# Reading a Lysine-Rich Helical Surface: A Minibinder Against a DOD-Type Homing Endonuclease Domain

The target is a DOD-type homing endonuclease domain-containing protein from *Candidatus* Woesearchaeota archaeon. The surface in question poses a mixed chemical problem. Greasy side chains lie scattered among lysines, with a few acidic and polar groups between them. A binder must cover the greasy patches, answer the positive charge, and avoid burying polar groups without partners. Everything here, structures and outcomes alike, was computed by a prediction model and has not been tested by experiment.

Target sequence: MNSDLAEFTGAMIGDGCISTWWSNSEKRYRKVALLTGHLKNDRHYYEKVIRPIIIKEFGIRGYIKERTKLNCLYLVMSTNIFNFFKDLGFPIGKKKNLKIPSKIMKDLELSKACVRGIFNTDGSIYRRYSKKYNKHPRVYDYLVIQFKLNAKDVVHQIKLTLENLGIKTNKVIKDKKAYTLRITNQEEIRSFMKIIKPTNKYHVERYINCCKKN

The starting point was a 92-residue helical minibinder.

Starting design: MTLAEKYRAARAARRRYEASGDRSILPDPYIEFALALLQARSDTDDEELEADYEETYERARKVVWKVRNGDDSGLGEDIERLFAAYERVAAQ

Computed backbone of the complex, before any changes:
Amino acid sequence: MNSDLAEFTGAMIGDGCISTWWSNSEKRYRKVALLTGHLKNDRHYYEKVIRPIIIKEFGIRGYIKERTKLNCLYLVMSTNIFNFFKDLGFPIGKKKNLKIPSKIMKDLELSKACVRGIFNTDGSIYRRYSKKYNKHPRVYDYLVIQFKLNAKDVVHQIKLTLENLGIKTNKVIKDKKAYTLRITNQEEIRSFMKIIKPTNKYHVERYINCCKKN
Amino acid sequence: MTLAEKYRAARAARRRYEASGDRSILPDPYIEFALALLQARSDTDDEELEADYEETYERARKVVWKVRNGDDSGLGEDIERLFAAYERVAAQ
């Protein structure tokens, strides 16, 4: 386990799954690992960050598939990568009881890289506006960093990791089946960007653009 | 595993560490205890109990930081303070 594989593990926690698929051309079930993302927003991340890791660590390029009507981008990966994640404890099919693996969690640098992978796939940076309708209109305009996942354990593992890195985070909020971790303190958001250093071009550009507007 | 079970696992790991000097046994039980405290805090709506879990979690987070960084300076004292904080909450 190294930092590149930890980031890839984080991306798989966010956007990924392992499963079996029937292959008509091969007349058998194939074991596959899959990342599913936004057609435009995640292309750079899949092609320029994740795919190089896969080539380096597994000798495999993977296969990019587009579903333009669904606005989806897929990175389809082979049996070696399926087996790697199965051995890390990933469930086959439905993502129930998902956790960051212990060998990542007990190393702060690996867990930092894993949180980066989760953020690059399942995180968001956005501006929150408040607009007053009274005679003295004010716009309260601030950035929010957010993780929102159904995996309760992962959200708490992210919080513990960020706070061990010196980044304070808001209280975890449960809303029906989802768990949300936010950072709303503007100094802590700057620390997050400095320490975590997201590598998904879409998120980096959103952050830069949001900072210029403030 | 329950919060109490994770507390007991953390105590057992402390005893084994003191007997052997083997730091490699510390990360998992203290990380799991800290996560259980975070979950307990998130799951309660009692303000006083929430504050007690928050205080105990902050002590656990300090221990986890030292354990993850291989820093054993003041670690024994930090663990004692963590256990005392939890035991006070558990005695309610």
């Amino acid at each position: 386990m190294n930092s590149d594989l930890a980031e890839f593990t984080g991306a798989m926690i966010g956007d990924g799954c392992i499963s079996t698929w029937w292959s008509n051309s091969e007349k058998r079930y194939r074991k596959v690992a899959l990342l599913t993302g936004h057609l435009k927003n995640d292309r750079h991340y899949y092609e320029k960050v994740i795919r190089p890791i896969i080539i380096k660590e597994f000798g495999i390029r993977g296969y990019i598939k587009e579903r333009t009507k669904l606005n989806c981008l897929y990175l389809v990966m082979s049996t070696n990568i399926f087996n790697f994640f199965k051995d890390l404890g990933f469930p086959i099919g439905k993502k129930k009881n998902l956790k960051i693996p212990s060998k990542i969690m007990k190393d702060l640098e690996l867990s930092k890289a894993c949180v980066r992978g989760i953020f690059n796939t399942d995180g968001s940076i956005y501006r929150r506006y408040s607009k007053k309708y009274n005679k003295h209109p004010r716009v309260y305009d601030y950035l929010v960093i957010q993780f929102k996942l159904n995996a309760k354990d992962v959200v708490h593992q992210i919080k513990l990791t960020l706070e061990n890195l010196g980044i304070k985070t808001n209280k975890v909020i449960k809303d029906k089946k989802a768990y949300t971790l936010r950072i709303t303190n503007q100094e802590e958001i700057r620390s997050f960007m400095k320490i975590i250093k997201p590598t998904n071009k879409y998120h980096v550009e959103r952050y830069i653009n949001c900072c210029k507007k403030n | 595993m329950t919060l109490a079970e994770k507390y007991r696992a953390a105590r057992a790991a402390r005893r084994r560490y003191e007997a052997s000097g083997d730091r490699s046994i510390l990360p998992d039980p203290y990380i799991e205890f800290a996560l259980a405290l975070l979950q307990a805090r998130s799951d309660t709506d009692d303000e006083e109990l929430e504050a007690d879990y928050e205080e105990t979690y902050e002590r656990a987070r300090k221990v986890v930081w030292k354990v993850r960084n291989g820093d054993d300076s003041g670690l024994g004292e930090d663990i004692e303070r963590l256990f005392a904080a939890y035991e006070r909450v558990a005695a309610q």

Two binder helices met the target. On helix 2, Leu35 and Leu38 lay against the target's His156, with Leu35 also reaching Leu160 and Leu38 reaching Lys159. On helix 3, Tyr57, Arg61, Trp65 and Arg68 ran along a strip that included the target's Leu160, Glu163 and Asn164.

## Round 1: L38K, Q39V and R61K

Two mutations fell on helix 2. Leu38 packed against the target's His156 and Lys159, while Gln39 touched Lys152 and His156 and hydrogen-bonded to Asp153. The third, on helix 3, replaced Arg61, which packed on Leu160 and Glu163 and hydrogen-bonded around Glu163 and Asn164. Flagging L38K, Q39V and R61K together: predicted to be much looser than the best design so far, which was kept. The model found no dependable placement, so no new contacts can be read. One likely factor is that Lys38 would bring positive charge towards the target's Lys159.

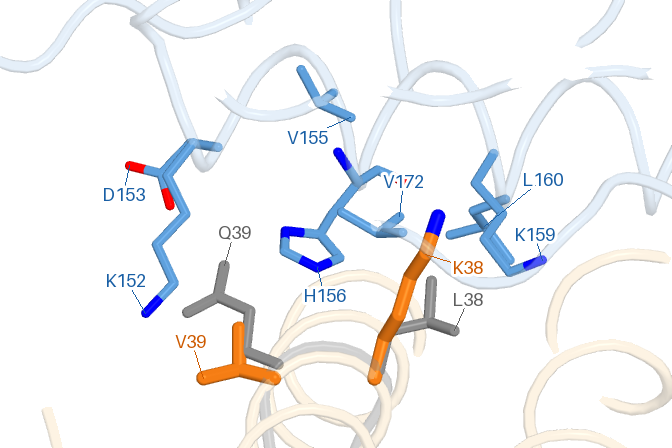
L38K and Q39V near the target's Lys152, Asp153, His156 and Lys159, with the old side chains in gray, the new ones in orange and the target's residues in blue. Each close-up shows one of several predicted models, with close polar atoms joined by dashes; the text goes by what most predictions agree on, which may be fewer bonds.

## Round 2: P27W and L35D

Both mutations sat on helix 2. Pro27 packed on the target's Lys106, and Leu35 on His156, Gln157 and Leu160. The pair was worth a look because it was predicted to impair binding badly, and the design did not change. The binder's position could not be modelled reliably. Asp35 probably suited the spot poorly, since it would set a charged group against greasy Leu160, but P27W may have contributed.

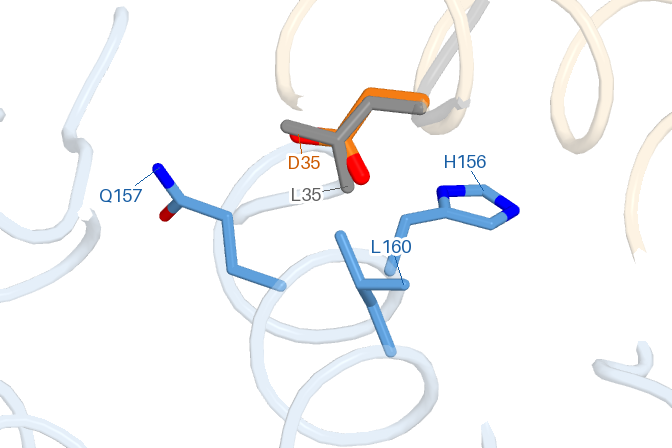
L35D beside the target's His156, Gln157 and Leu160.

## Round 3: Y57N, V64Y and W65E

All three mutations were on helix 3. Tyr57 packed on the target's Leu160 and hydrogen-bonded to Glu163. Val64 only grazed Leu160 and Asn164, and Trp65 packed on Asn164 and hydrogen-bonded to its backbone. With Y57N, V64Y and W65E, association with the target was predicted to deteriorate, and the earlier design stood. Asn57 and Glu65 held no lasting contact, and Tyr64 made only glancing ones. On helix 2, Pro27, Asp28 and Ala34 also lost their contacts with Lys106, Ser102 and Leu160. The loss of two aromatic surfaces probably weakened this strip.

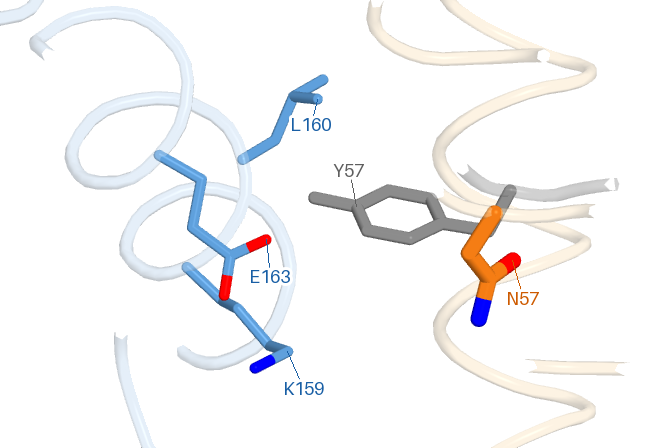
Y57N near the target's Lys159, Leu160 and Glu163.

## Round 4: L38Y and V64F

Leu38, on helix 2, packed on the target's His156 and Lys159. Val64, on helix 3, lightly brushed Leu160 and Asn164. The L38Y and V64F substitutions together were predicted to reduce affinity for the target strongly, so neither was carried forward. No trustworthy pose emerged. Both new side chains are larger than the old, and the added bulk may have been hard to fit.

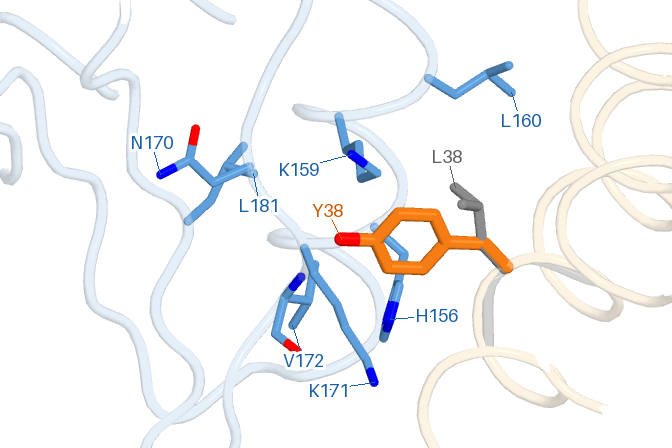
L38Y among target residues including His156, Lys159, Leu160 and Val172.

## Round 5: L38Y and D43E

L38Y returned, again replacing the leucine packed on the target's His156 and Lys159. Its partner was now D43E, also on helix 2, where Asp43 formed a salt bridge with Lys152. Flagging L38Y with D43E: probably much looser than the best design so far, by prediction, and that design was retained. Again the complex was left unresolved. D43E preserves the negative charge, so the bulkier Tyr38 is the likelier culprit, though the two were not separated.

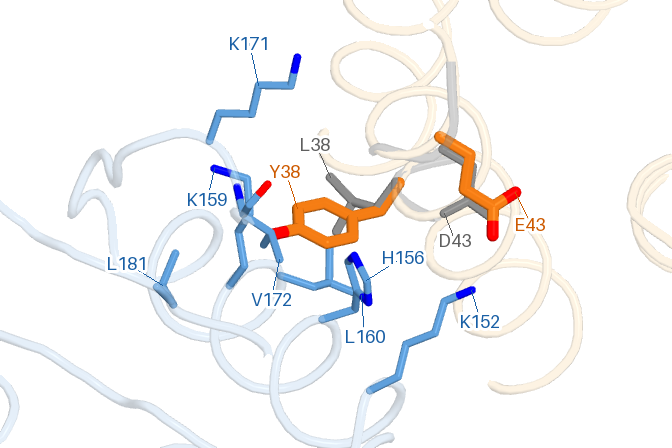
L38Y and D43E near the target's Lys152, His156, Lys159 and Lys171.

## Round 6: Q39E and R68Q

Gln39, on helix 2, packed on the target's Lys152 and His156 and hydrogen-bonded to Asp153. Arg68, on helix 3, packed on Leu108 and hydrogen-bonded to the backbone of Met105 and to Ser111, Thr161 and Asn164. Q39E with R68Q was worth a look because the pair was predicted to improve binding greatly; both were carried forward. Glu39 gained a salt bridge with Lys152, despite lying near the like-charged Asp153. Gln68 kept its bonds to Met105's backbone and Asn164, gave up those to Ser111 and Thr161, and packed on Lys106 as well as Leu108. Arg61 also gained contacts with Asn164. The new charge pairing with Lys152 may have helped, but the two mutations cannot be credited separately.

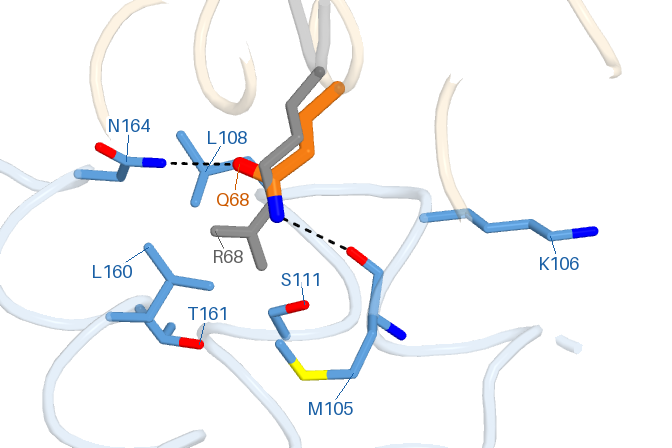
R68Q near the target's Met105, Lys106, Leu108, Ser111 and Asn164.

## Round 7: R41F and N69H

Arg41, on helix 2, sat close to the target's Lys159, a like charge. Asn69, on helix 3, just grazed Leu108. With R41F and N69H, association with the target was predicted to deteriorate sharply, and both were dropped. Phe41 found no lasting contact, and His69 touched Leu108 as lightly as before. The whole pose shifted: Pro27 lost Lys106, Asp28 lost Ser102, and Leu35 exchanged His156 for Met105. Removing a like charge had not been enough to help, perhaps because greasy Phe41 had no partner there.

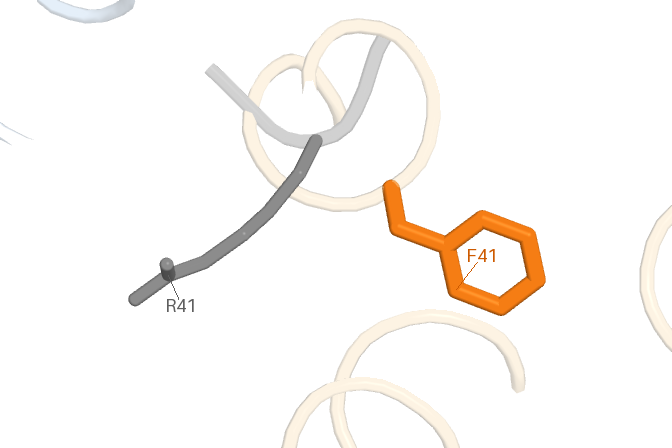
R41F on the binder, with no target residue close enough to be drawn.

## Round 8: E32W, S42Y and V64D

Two mutations were on helix 2, where Glu32 lightly touched the target's Lys99 and Ser42 skimmed His156, Lys171 and Val172. The third was on helix 3, where Val64 grazed Leu160 and Asn164. The E32W, S42Y and V64D substitutions were predicted to reduce affinity for the target greatly, leaving the design unchanged. Yet Tyr42 packed on His156, Lys174 and Tyr179 and hydrogen-bonded to His156, while Asp64 hydrogen-bonded to Asn164. Gln68 lost its bond to Asn164, but the contacts as a whole do not explain so large a drop.

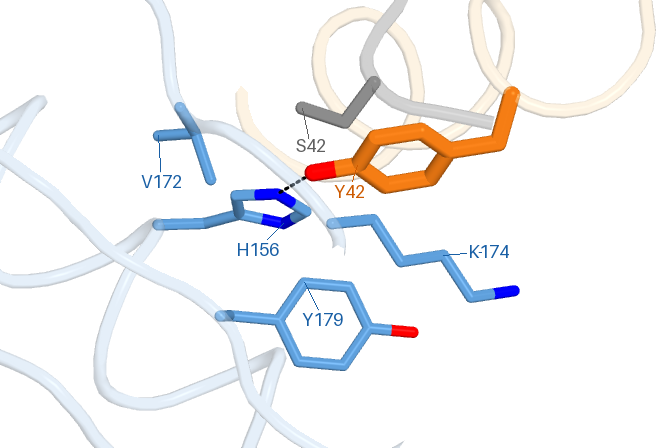
S42Y near the target's His156, Val172, Lys174 and Tyr179.

## Round 9: R41A, R61F and Q68L

Arg41, on helix 2, lay near the target's Lys159. On helix 3, Arg61 packed on Leu160, Glu163 and Asn164 and hydrogen-bonded to the latter two, while Gln68 bonded to Met105's backbone and to Asn164. Flagging R41A, R61F and Q68L: predicted to be far looser than the best design so far, which remained in place. The model offered no clear binding pose. Phe61 and Leu68 cannot make side-chain hydrogen bonds, a probable cost among these polar partners.

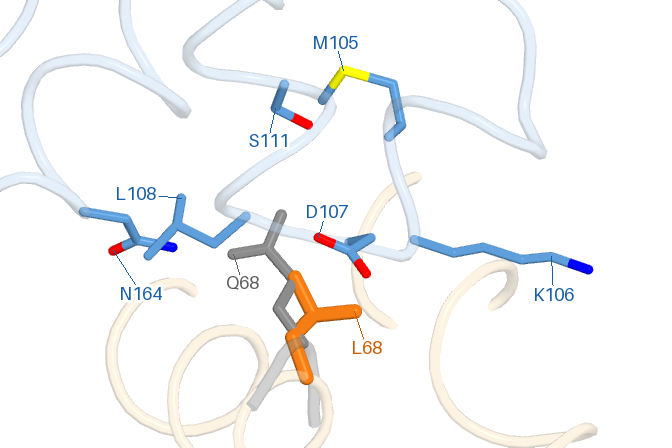
Q68L near the target's Met105, Lys106, Leu108 and Asn164.

## Round 10: A34P and V64M

Ala34, on helix 2, lightly touched the target's Leu160; Val64, on helix 3, grazed Leu160 and Asn164. A34P with V64M was worth a look because it was predicted to impair binding severely, and the pair was set aside. Pro34 and Met64 both packed on Leu160, so greasy contact actually grew. Glu39, however, lost its salt bridge with Lys152. Proline fits poorly inside a helix, which may have disturbed helix 2.

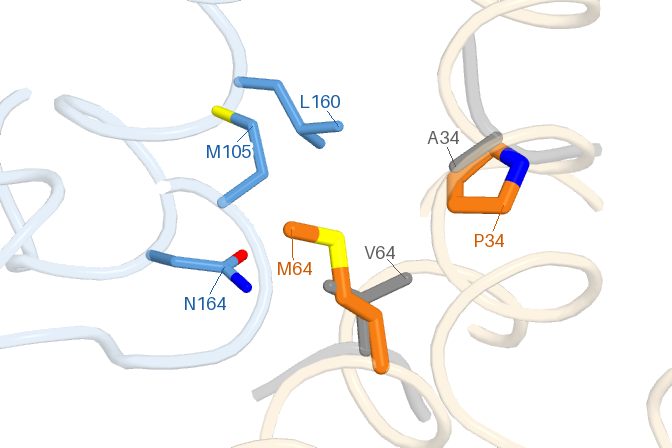
A34P and V64M near the target's Met105, Leu160 and Asn164.

## Round 11: D28Y and L35F

These mutations shared helix 2. Asp28 hydrogen-bonded to the target's Ser102, and Leu35 packed on His156, Gln157 and Leu160. With D28Y and L35F, association with the target was predicted to deteriorate heavily, and the previous design carried on. The interface could not be placed with confidence. Phe35 is greasy like leucine but larger, so size may matter here as well as polarity.

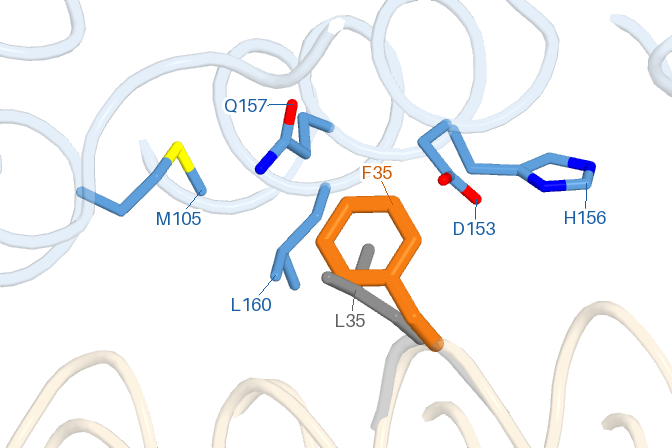
L35F near the target's Met105, His156, Gln157 and Leu160.

## Round 12: I31K and E39Q

On helix 2, Ile31 packed on the target's Met105 and Lys106, and Glu39 held its salt bridge with Lys152. The I31K and E39Q substitutions were predicted to reduce affinity for the target markedly, and neither was adopted. No stable arrangement could be read. Lys31 would probably be unwelcome beside Lys106, while E39Q removed a charge that had paired with Lys152.

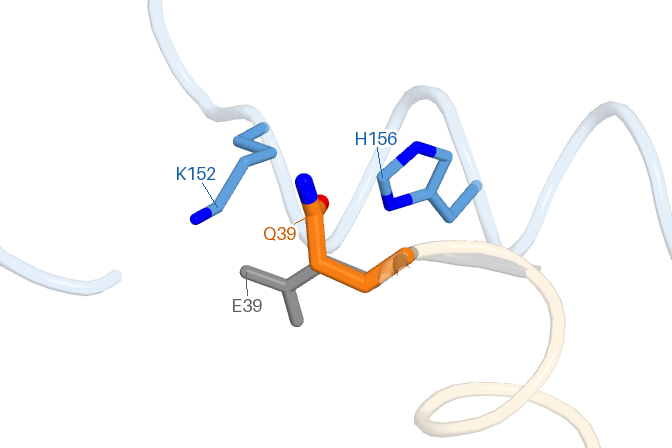
E39Q near the target's Lys152 and His156.

## Round 13: P27A, D28N and L35N

All three mutations lay on helix 2. Pro27 packed on the target's Lys106, Asp28 hydrogen-bonded to Ser102, and Leu35 covered His156, Gln157 and Leu160. Flagging P27A, D28N and L35N: probably much looser than the best design so far, according to the prediction, so that design stayed. The new contacts remained undefined. Asn35 would likely replace greasy packing with a polar group, though the other two changes cloud the reading.

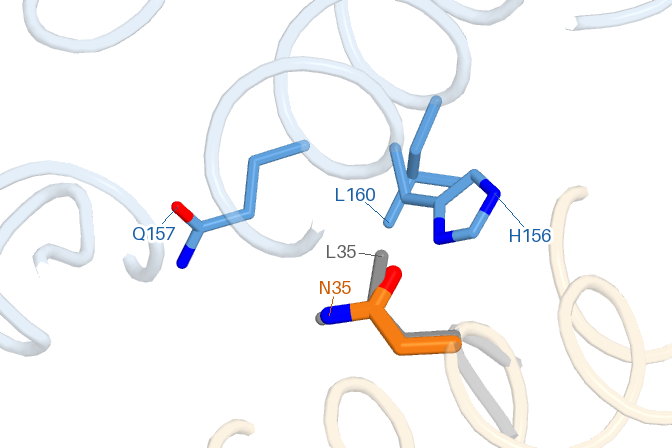
L35N near the target's His156, Gln157 and Leu160.

## Round 14: R14H, E39Q and Q68R

Arg14, on helix 1, had no lasting target contact. Glu39 paired with the target's Lys152, and Gln68 bonded to Met105's backbone and to Asn164. E39Q and Q68R restored the starting residues at both positions. The trio was worth a look because it was predicted to impair binding, and it was rejected. Gln39 bonded to Asp153 but lost Lys152; Arg68 regained Ser111 but no longer packed on Lys106. Arg61 also lost its contacts with Asn164. The missing charge pair with Lys152 is a plausible cause, in keeping with round 6.

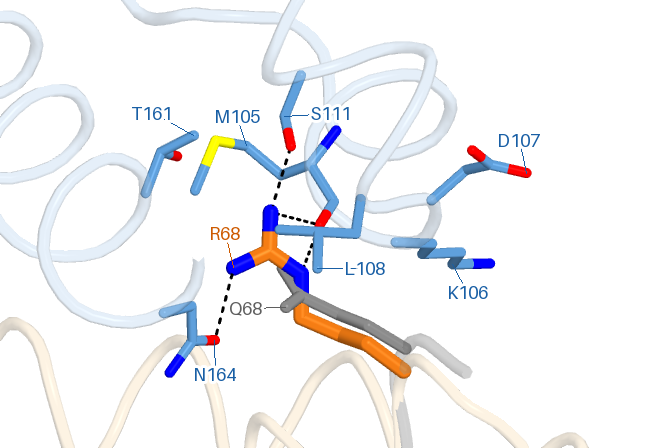
Q68R near the target's Met105, Lys106, Leu108, Ser111 and Asn164.

## Round 15: W65F, F83L and R88A

Trp65, on helix 3, packed on the target's Asn164 and hydrogen-bonded to its backbone. Phe83 and Arg88, on helix 4, had no lasting target contact. With W65F, F83L and R88A, association with the target was predicted to improve, and all three were carried forward. Phe65 gave up the hydrogen bond but packed on Leu108 as well as Asn164; Leu83 and Ala88 still touched nothing on the target. The smaller aromatic ring may suit this greasy spot better, but the helix 4 changes could have contributed.

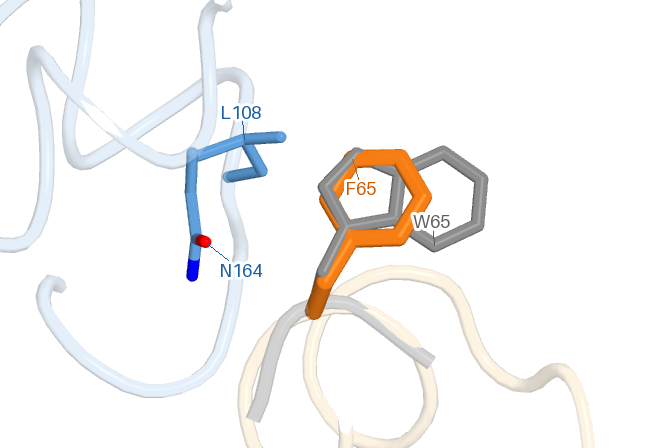
W65F near the target's Leu108 and Asn164.

## Round 16: E39K and E50Q

Glu39, on helix 2, paired with the target's Lys152, and Glu50, on helix 3, with Lys171. The E39K and E50Q substitutions were predicted to be roughly neutral with respect to affinity for the target, so the design was left alone. Lys39 formed a salt bridge with Asp153 instead, and Asp43 took up Lys152. Gln50 lost its contact with Lys171. The exchange of charged partners may have balanced out.

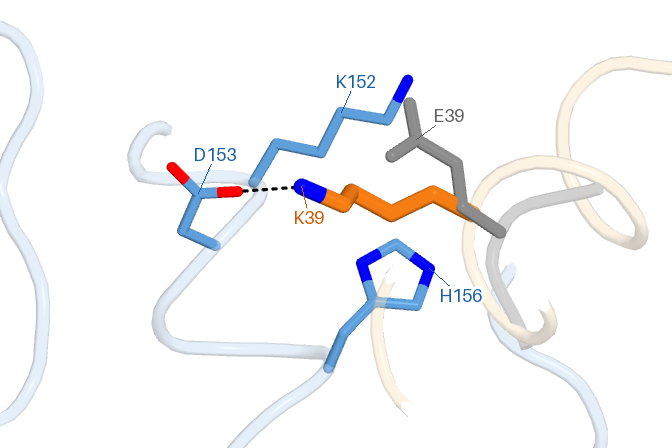
E39K near the target's Lys152, Asp153 and His156.

## Round 17: L35V, E50D and F65K

Leu35, on helix 2, packed on the target's His156, Gln157 and Leu160. On helix 3, Glu50 paired with Lys171 and Phe65 packed on Leu108 and Asn164. Flagging L35V, E50D and F65K: predicted to be far looser than the best design so far, and all three were discarded. No pose could be trusted. Lys65 would likely be a poor match for greasy Leu108, while Val35 would offer less surface than leucine.

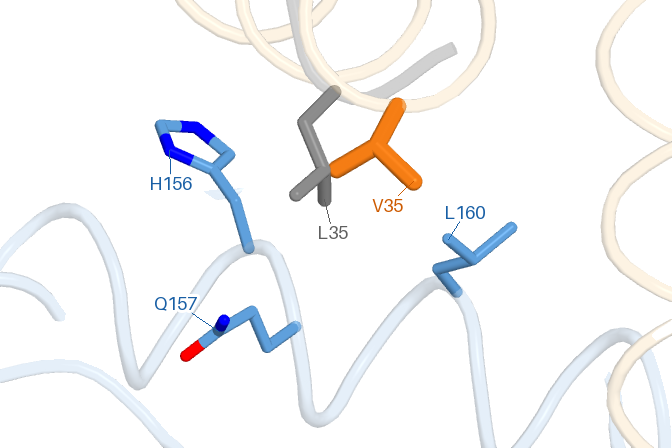
L35V near the target's His156, Gln157 and Leu160.

## Round 18: E32R and V67L

Glu32, on helix 2, formed a salt bridge with the target's Lys99, and Val67, on helix 3, lightly touched Lys106. E32R with V67L was worth a look because it was predicted not to move binding appreciably, and the best design so far was kept. Arg32 made no lasting contact, and Leu67 touched Lys106 as faintly as valine had. The salt bridge with Lys99 was probably worth little.

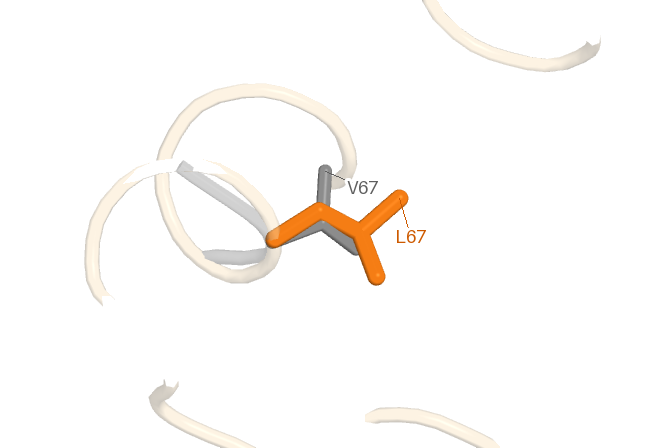
V67L on the binder, with no target residue close enough to be drawn.

## The Design That Emerged

The best design overall was the one reached in round 15. It carried Q39E, R68Q, W65F, F83L and R88A, and was predicted to bind far more tightly than the start.

Final design: MTLAEKYRAARAARRRYEASGDRSILPDPYIEFALALLEARSDTDDEELEADYEETYERARKVVFKVQNGDDSGLGEDIERLLAAYEAVAAQ

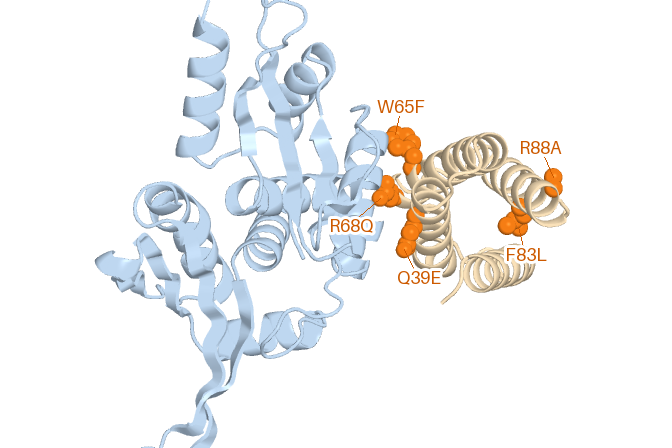
The whole final complex, with the target in pale blue, the binder in pale orange and the side chains that differ from the start as orange spheres.

## What This Target Wants from a Binder

The predictions favor a greasy core on helix 2. Leucine at 35 and 38 covers the target's His156, with Leu35 also reaching Leu160. Charged, polar, larger and smaller replacements at 35 all fared badly, as did lysine and tyrosine at 38, though always alongside other mutations. Ile31, against Met105 and Lys106, also seems better greasy than positively charged.

Position 39 favors a charged side chain: glutamate can pair with the target's Lys152, and lysine with Asp153. Glutamine appeared only in weaker designs. The salt bridges from positions 32 and 50 seem less critical, since designs that lost them could hold level.

Helix 3 favors an aromatic residue at 65, with phenylalanine the best seen beside Leu108 and Asn164. Glutamate and lysine there belonged to failed combinations. Position 68 favors glutamine, which can hydrogen-bond to Met105's backbone and Asn164; leucine and arginine accompanied losses. Tyr57 and Arg61 also look worth keeping.

What to avoid is greasy surface without a partner at 41, proline within helix 2, and bulk or charge at 64. Since mutations came in groups, each of these remains a predicted preference, not a proven rule.